User: How does a nanobody grip a mostly helical surface where a small hydrophobic patch lies among many acidic and basic side chains? The target is a TraR/DksA family transcriptional regulator from Candidatus Jorgensenbacteria.

Target sequence: MSLSEKQIKEFETRLLAEKKEIEEGIEKMRADLDFGDDTDHLDEEADETEEMTKFIGVKKPLEEKMAAIDVALERIKNGTYDKCESCGKEIELEVLEAAPESGLCKSCKIK

Starting nanobody: EVQLVESGGGLVQAGGSLRLSCVASGIIVSDNNLAWYRQPPGNERDWVATIYKEHTYLADSVKGRFTVSRDNAKNTLYLQMNSLEPEDTATYYCWDRNNNIWGQGTLVTVSS

Reply: It has to cover the patch while accommodating both kinds of charge. Every structure and binding outcome here is computed, not measured. Initially, nanobody framework residues Tyr37, Asp46, Trp47 and Asp60 meet the target between Lys59 and Ala67, CDR2 lies around target Val71, and CDR3 reaches the target's loops. Numbering is sequential along each chain, with no antibody scheme.

User: The first candidate changes nanobody tyrosine 52 to arginine and lysine 53 to leucine. What happens?

Reply: Both sit in CDR2, where Tyr52 rests against target Val71, Glu74 and Arg75, and Lys53 grazes target Asn78. The pair is expected to reduce affinity sharply. No reliable binding arrangement emerges, perhaps because the aromatic packing is lost. The starting design remains the incumbent, the best so far.

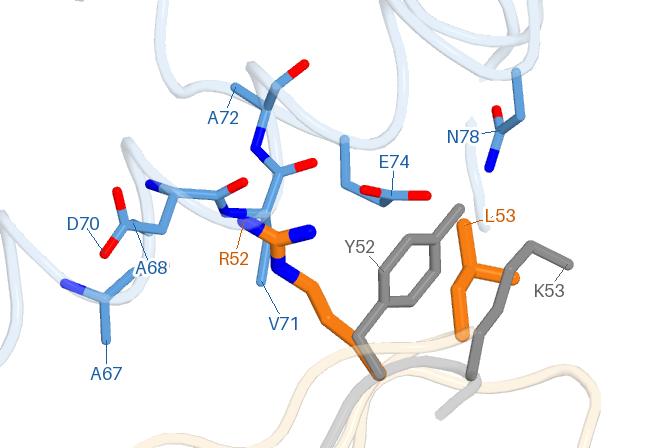
Tyrosine 52 to arginine and lysine 53 to leucine, overlaid on the earlier pose near target Val71, Glu74 and Asn78, with old side chains gray, new ones orange and target residues blue. Each close-up shows one of several predicted models, with close polar atoms joined by dashes; some don't hold up in repeat predictions, and the text doesn't count them.

User: What about tyrosine 52 to valine with tyrosine 57 to arginine?

Reply: Tyr57, also in CDR2, covers target Ala67, Asp70 and Val71, adjoining Tyr52's patch. This candidate is expected to reduce affinity greatly. Its placement is uncertain, and removing both rings may leave too little surface against the helix.

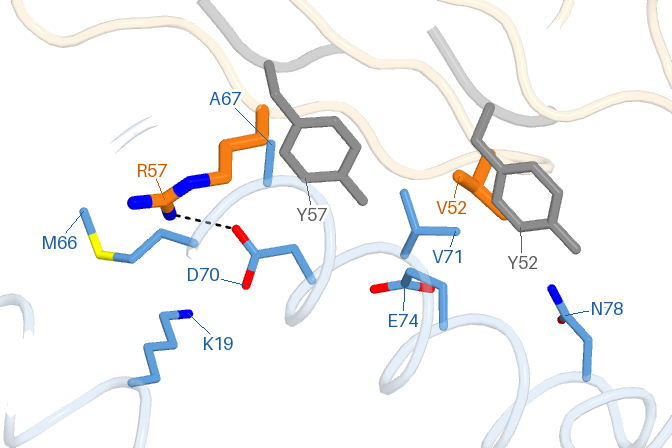
Tyrosine 52 to valine and tyrosine 57 to arginine, near target Ala67, Asp70 and Val71.

User: And histidine 55 to lysine with asparagine 100 to tryptophan?

Reply: His55 in CDR2 packs against and hydrogen-bonds to target Glu74, while Asn100 in CDR3 touches target Lys111. A large reduction in affinity is expected, with no dependable model of the complex. Lysine may miss histidine's bonding geometry, or tryptophan may be too bulky.

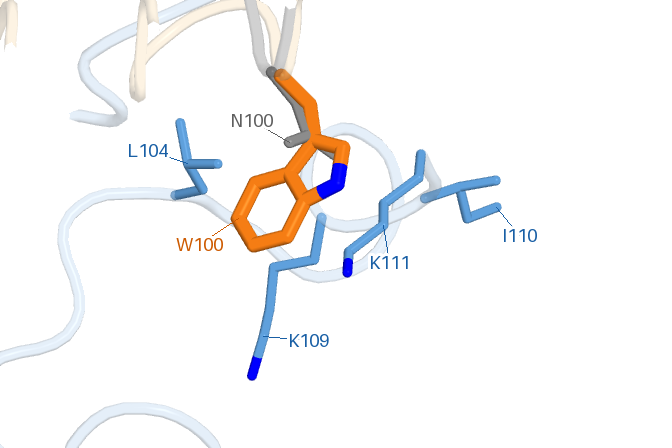
Asparagine 100 to tryptophan, overlaid on the earlier pose near target Leu104 and Lys111.

User: How do alanine 59 to leucine and asparagine 98 to glycine fare?

Reply: Ala59 in CDR2 only brushes target Glu63. Asn98 in CDR3 lies against target Glu85, hydrogen-bonds to its backbone, and makes a backbone hydrogen bond with target Ser86. The mutations are expected to enhance affinity, so this becomes the incumbent. Leu59 rests on target Lys60, while Gly98 keeps only the Ser86 bond. Leucine's packing may outweigh both the lost contacts and a new approach of nanobody Arg38 to the similarly charged Lys60, though neither mutation is tested alone.

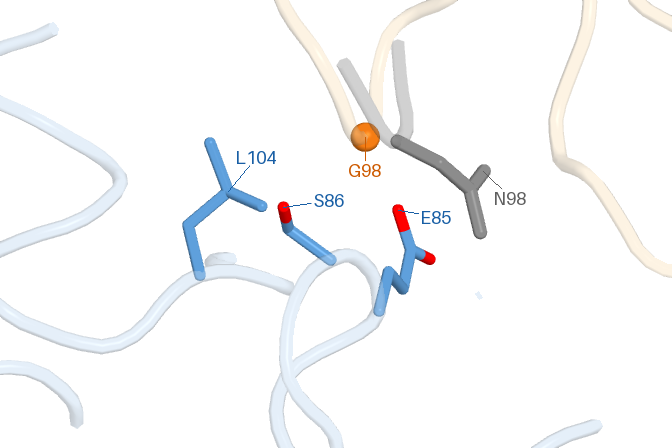
Asparagine 98 to glycine, beside target Glu85, Ser86 and Leu104.

User: On that incumbent, what do tyrosine 52 to valine and tyrosine 57 to arginine do?

Reply: The two rings still span the target helix from Ala67 to Arg75. Replacing them is again expected to reduce affinity severely. No convincing pose results, so the changes at nanobody positions 59 and 98 apparently cannot compensate.

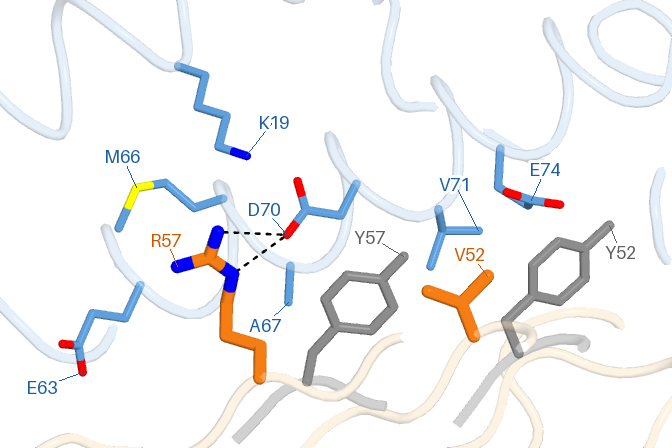
Tyrosine 52 to valine and tyrosine 57 to arginine, near target Met66, Asp70 and Glu74.

User: Suppose tyrosine 52 goes to proline and leucine 59 to methionine?

Reply: Tyr52 covers target Val71, Glu74 and Arg75, and Leu59 meets target Lys60. Expected affinity falls steeply, and the new contacts cannot be assigned. Proline removes the aromatic surface and constrains the backbone, which seems more disruptive than exchanging two hydrophobic chains.

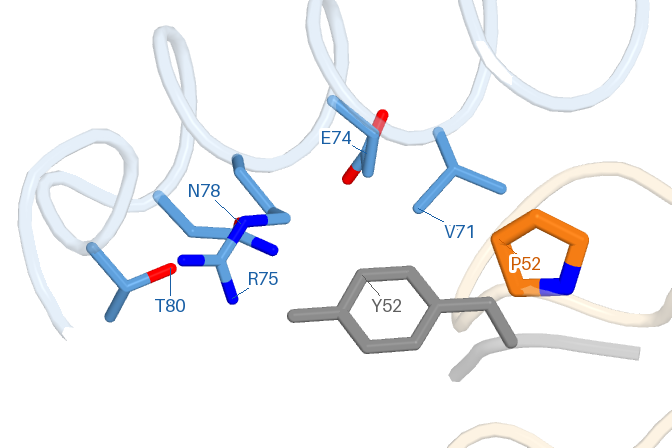
Tyrosine 52 to proline, overlaid on the earlier pose near target Val71, Glu74 and Arg75.

User: What follows from asparagine 33 to glutamine and glycine 98 to asparagine?

Reply: Asn33 in CDR1 hydrogen-bonds to target Glu85, and Gly98 has its backbone bond to target Ser86. This candidate is expected to enhance affinity and takes over as incumbent. Gln33 keeps the Glu85 bond and also reaches target Val71, while Asn98 recovers its Glu85 contacts. Nanobody Tyr52 gains a hydrogen bond to target Asn78, although nanobody Asp60 stops packing against target Glu63. Both glutamine's extra reach and the restored amide could contribute.

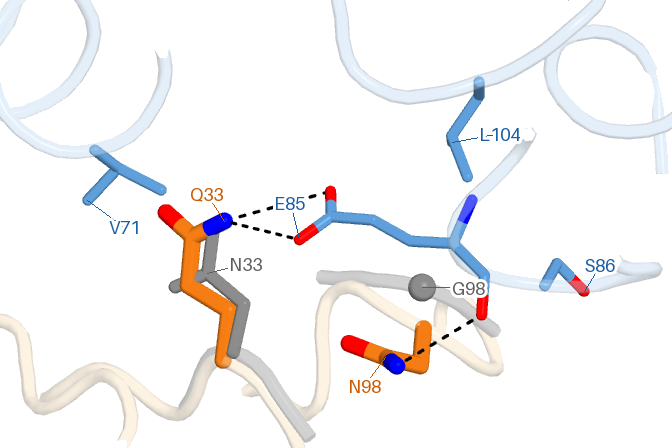
Asparagine 33 to glutamine and glycine 98 to asparagine, near target Val71, Glu85 and Ser86.

User: How about glutamine 33 to valine with tyrosine 52 to valine?

Reply: Both old residues touch target Val71, with Gln33 bonding to target Glu85 and Tyr52 to target Asn78. The combination is expected to reduce affinity substantially, and it yields no trustworthy pose. Valine's short side chain can form neither hydrogen bond and probably cannot fill the ring's space.

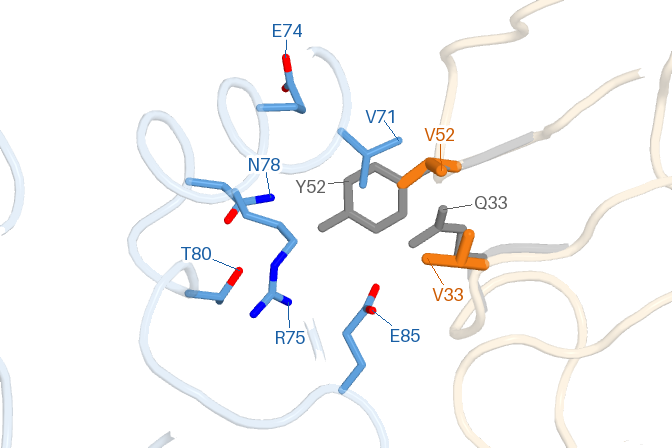
Glutamine 33 to valine and tyrosine 52 to valine, overlaid on the earlier pose near target Val71, Asn78 and Glu85.

User: And tyrosine 52 to valine plus tyrosine 57 to arginine, with Gln33 present?

Reply: The tyrosines share target Val71, and Tyr52 now also holds target Asn78. Here too, the expectation is much reduced affinity. The complex is unresolved, suggesting that Gln33's added packing cannot substitute for the rings.

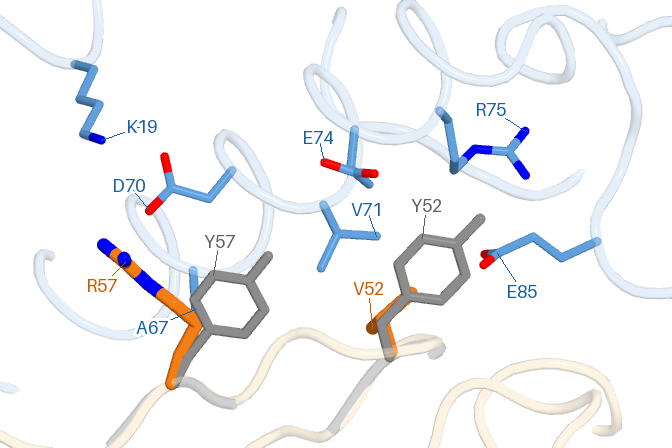
Tyrosine 52 to valine and tyrosine 57 to arginine, overlaid on the earlier pose near target Asp70, Val71 and Arg75.

User: What if tyrosine 57 to arginine comes with asparagine 98 to glycine?

Reply: Tyr57 lies over target Ala67, Asp70 and Val71, and Asn98 engages target Glu85 and Ser86. These mutations are expected to reduce affinity markedly. Arg57 forms a salt bridge with target Asp70 and packs against Met66 and Ala67, but approaches the target's positive Lys19. Gly98 retains only the Ser86 bond, and nanobody Gln33 loses its bond to Glu85. A looser hold on that loop may outweigh gains elsewhere, including a bond from nanobody Arg97 to the backbone of target Glu101.

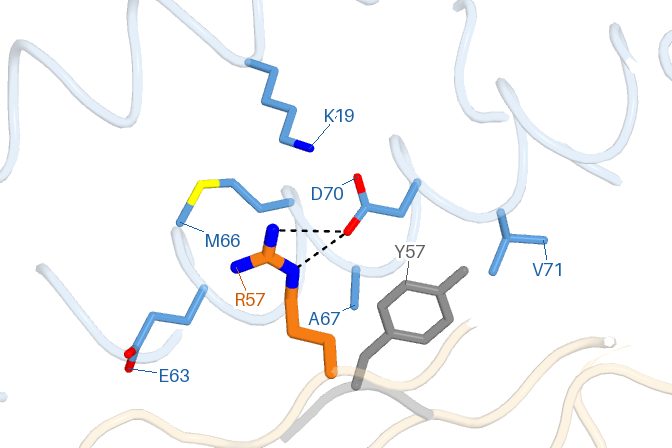
Tyrosine 57 to arginine, among target Lys19, Met66, Ala67 and Asp70.

User: What about tyrosine 57 to asparagine and arginine 97 to leucine?

Reply: Tyr57 covers the helix around target Ala67, while the incumbent's Arg97, in CDR3, forms a salt bridge with target Glu85. A major reduction in affinity is expected. No credible pose is found, plausibly because helix packing shrinks just as a charge pair disappears.

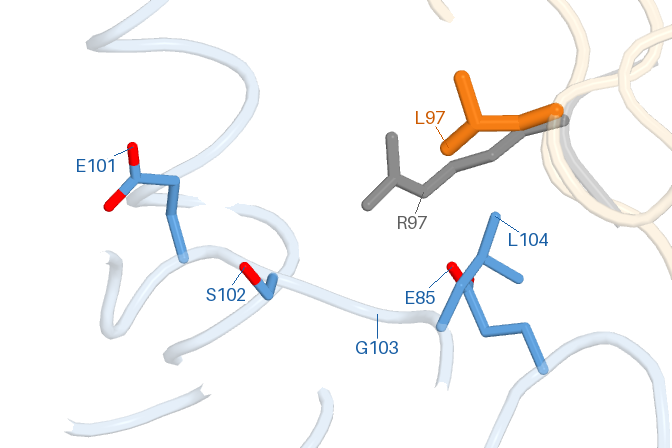
Arginine 97 to leucine, overlaid on the earlier pose near target Glu85, Glu101 and Leu104.

User: How does glutamine 33 to valine combine with tyrosine 57 to arginine?

Reply: Gln33 contacts target Val71 and Glu85, and Tyr57 contacts target Ala67, Asp70 and Val71. Together the mutations are expected to enhance affinity, and both carry forward. Val33 keeps the Val71 packing without the Glu85 bond. Arg57 again pairs with target Asp70 and lies against Met66 and Ala67, near Lys19. Nanobody Leu59 leaves target Lys60, and nanobody Arg97 nears the target's like-charged Arg75.

Arg57 makes the same contacts in the much poorer candidate with Gln33 and Gly98, so those contacts alone do not explain the gain. Its value may depend on having Val33, Asn98 or both.

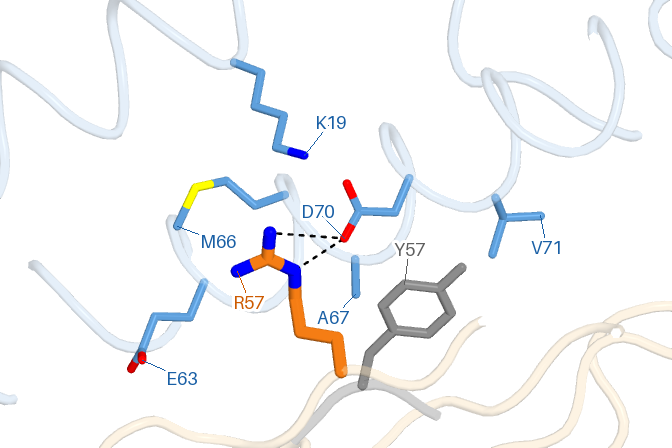
Tyrosine 57 to arginine, beside target Lys19, Met66, Asp70 and Val71.

User: From there, what do valine 33 to alanine and tyrosine 52 to arginine give?

Reply: Val33 and Tyr52 both press against target Val71, and Tyr52 also meets target Glu74, Arg75 and Asn78. This candidate is expected to reduce affinity drastically. It has no reliable placement, possibly because alanine covers less of Val71 while arginine brings positive charge toward Arg75.

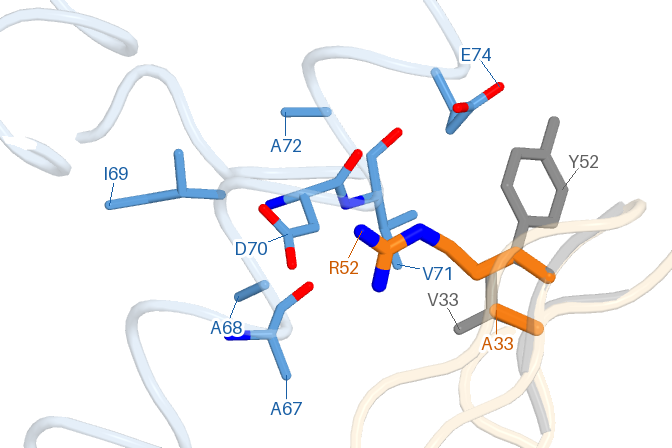
Valine 33 to alanine and tyrosine 52 to arginine, overlaid on the earlier pose near target Ala68, Val71 and Glu74.

User: And valine 33 to arginine with tyrosine 52 to tryptophan?

Reply: The same two residues cover target Val71, with Tyr52 bonded to target Asn78. Expected affinity is again far lower, and the geometry remains uncertain. Tryptophan is aromatic but larger and lacks the hydroxyl, while arginine puts a charge at a hydrophobic contact. Either could be responsible.

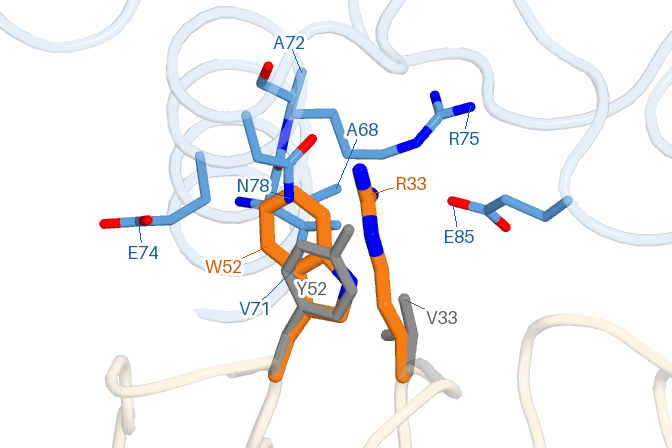
Valine 33 to arginine and tyrosine 52 to tryptophan, overlaid on the earlier pose near target Val71, Arg75 and Asn78.

User: What happens with valine 33 to glycine and threonine 50 to serine?

Reply: Val33 sits against target Val71, while Thr50 in CDR2 skims target Ala67 and Val71. Trimming both is expected to reduce affinity strongly. No clear bound arrangement emerges. The smaller residues may leave a gap over the hydrophobic patch, or glycine may loosen CDR1.

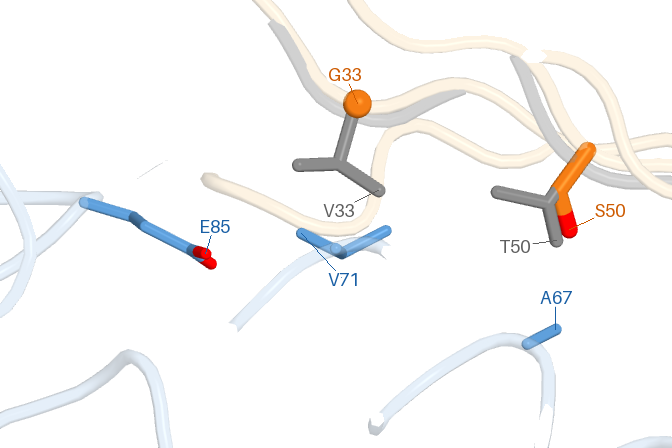
Valine 33 to glycine and threonine 50 to serine, overlaid on the earlier pose near target Ala67, Val71 and Glu85.

User: How about arginine 97 to isoleucine and asparagine 98 to phenylalanine?

Reply: Both hold target Glu85, Arg97 through a salt bridge and Asn98 through packing and a hydrogen bond to its backbone. The exchange is expected to reduce affinity greatly. The nanobody adopts a different pose, with Ile97 against target Val58 and Leu62, and Phe98 against target Glu21 and Ile22. Hydrophobic side chains cannot reproduce those polar bonds and may favor another surface.

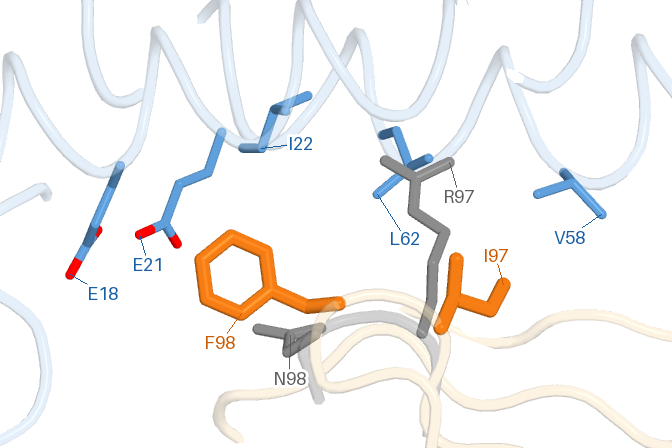
Arginine 97 to isoleucine and asparagine 98 to phenylalanine, with the old binder overlaid on the new pose near target Glu21, Ile22, Val58 and Leu62.

User: Which design is best overall?

Reply: It is the incumbent carrying asparagine 33 to valine, tyrosine 57 to arginine and alanine 59 to leucine. Relative to the start, these mutations together are expected to enhance affinity greatly, and the interface is predicted with confidence.

Final nanobody: EVQLVESGGGLVQAGGSLRLSCVASGIIVSDNVLAWYRQPPGNERDWVATIYKEHTRLLDSVKGRFTVSRDNAKNTLYLQMNSLEPEDTATYYCWDRNNNIWGQGTLVTVSS

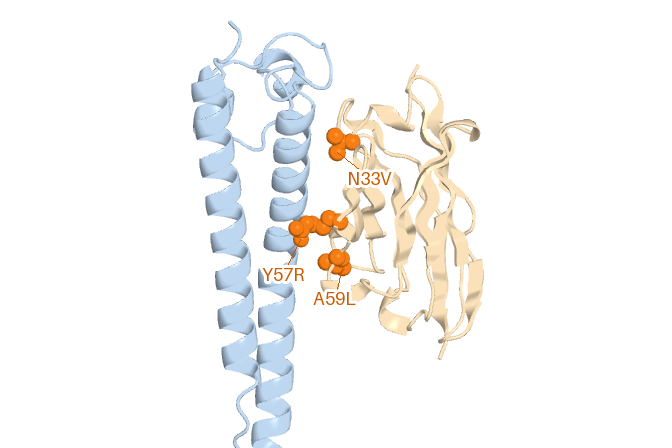
The whole final complex, with the target pale blue, the binder pale orange and side chains that differ from the start as orange spheres.

User: What does this target want from a binder?

Reply: The predictions favor hydrophobic cover over target Val71, surrounded by matched polar contacts. Nanobody Val33 supplies compact packing, and Tyr52 supplies a ring plus a hydrogen bond to target Asn78. Nanobody His55 and Arg57 engage target Asp70, although Arg57 is favored only alongside Val33 and Asn98. In CDR3, positive Arg97 and the Asn98 amide hold target Glu85.

In the framework, aromatic Tyr37 and Trp47 lie against target Glu64, while Asp46 and Asp60 pair with target Lys60 and Lys59, respectively. No mutation tests these four.

The predictions disfavor replacing Tyr52, putting a tiny or positive residue at position 33, and making positions 97 and 98 hydrophobic. Because every candidate changes two residues, these preferences describe combinations more securely than single side chains.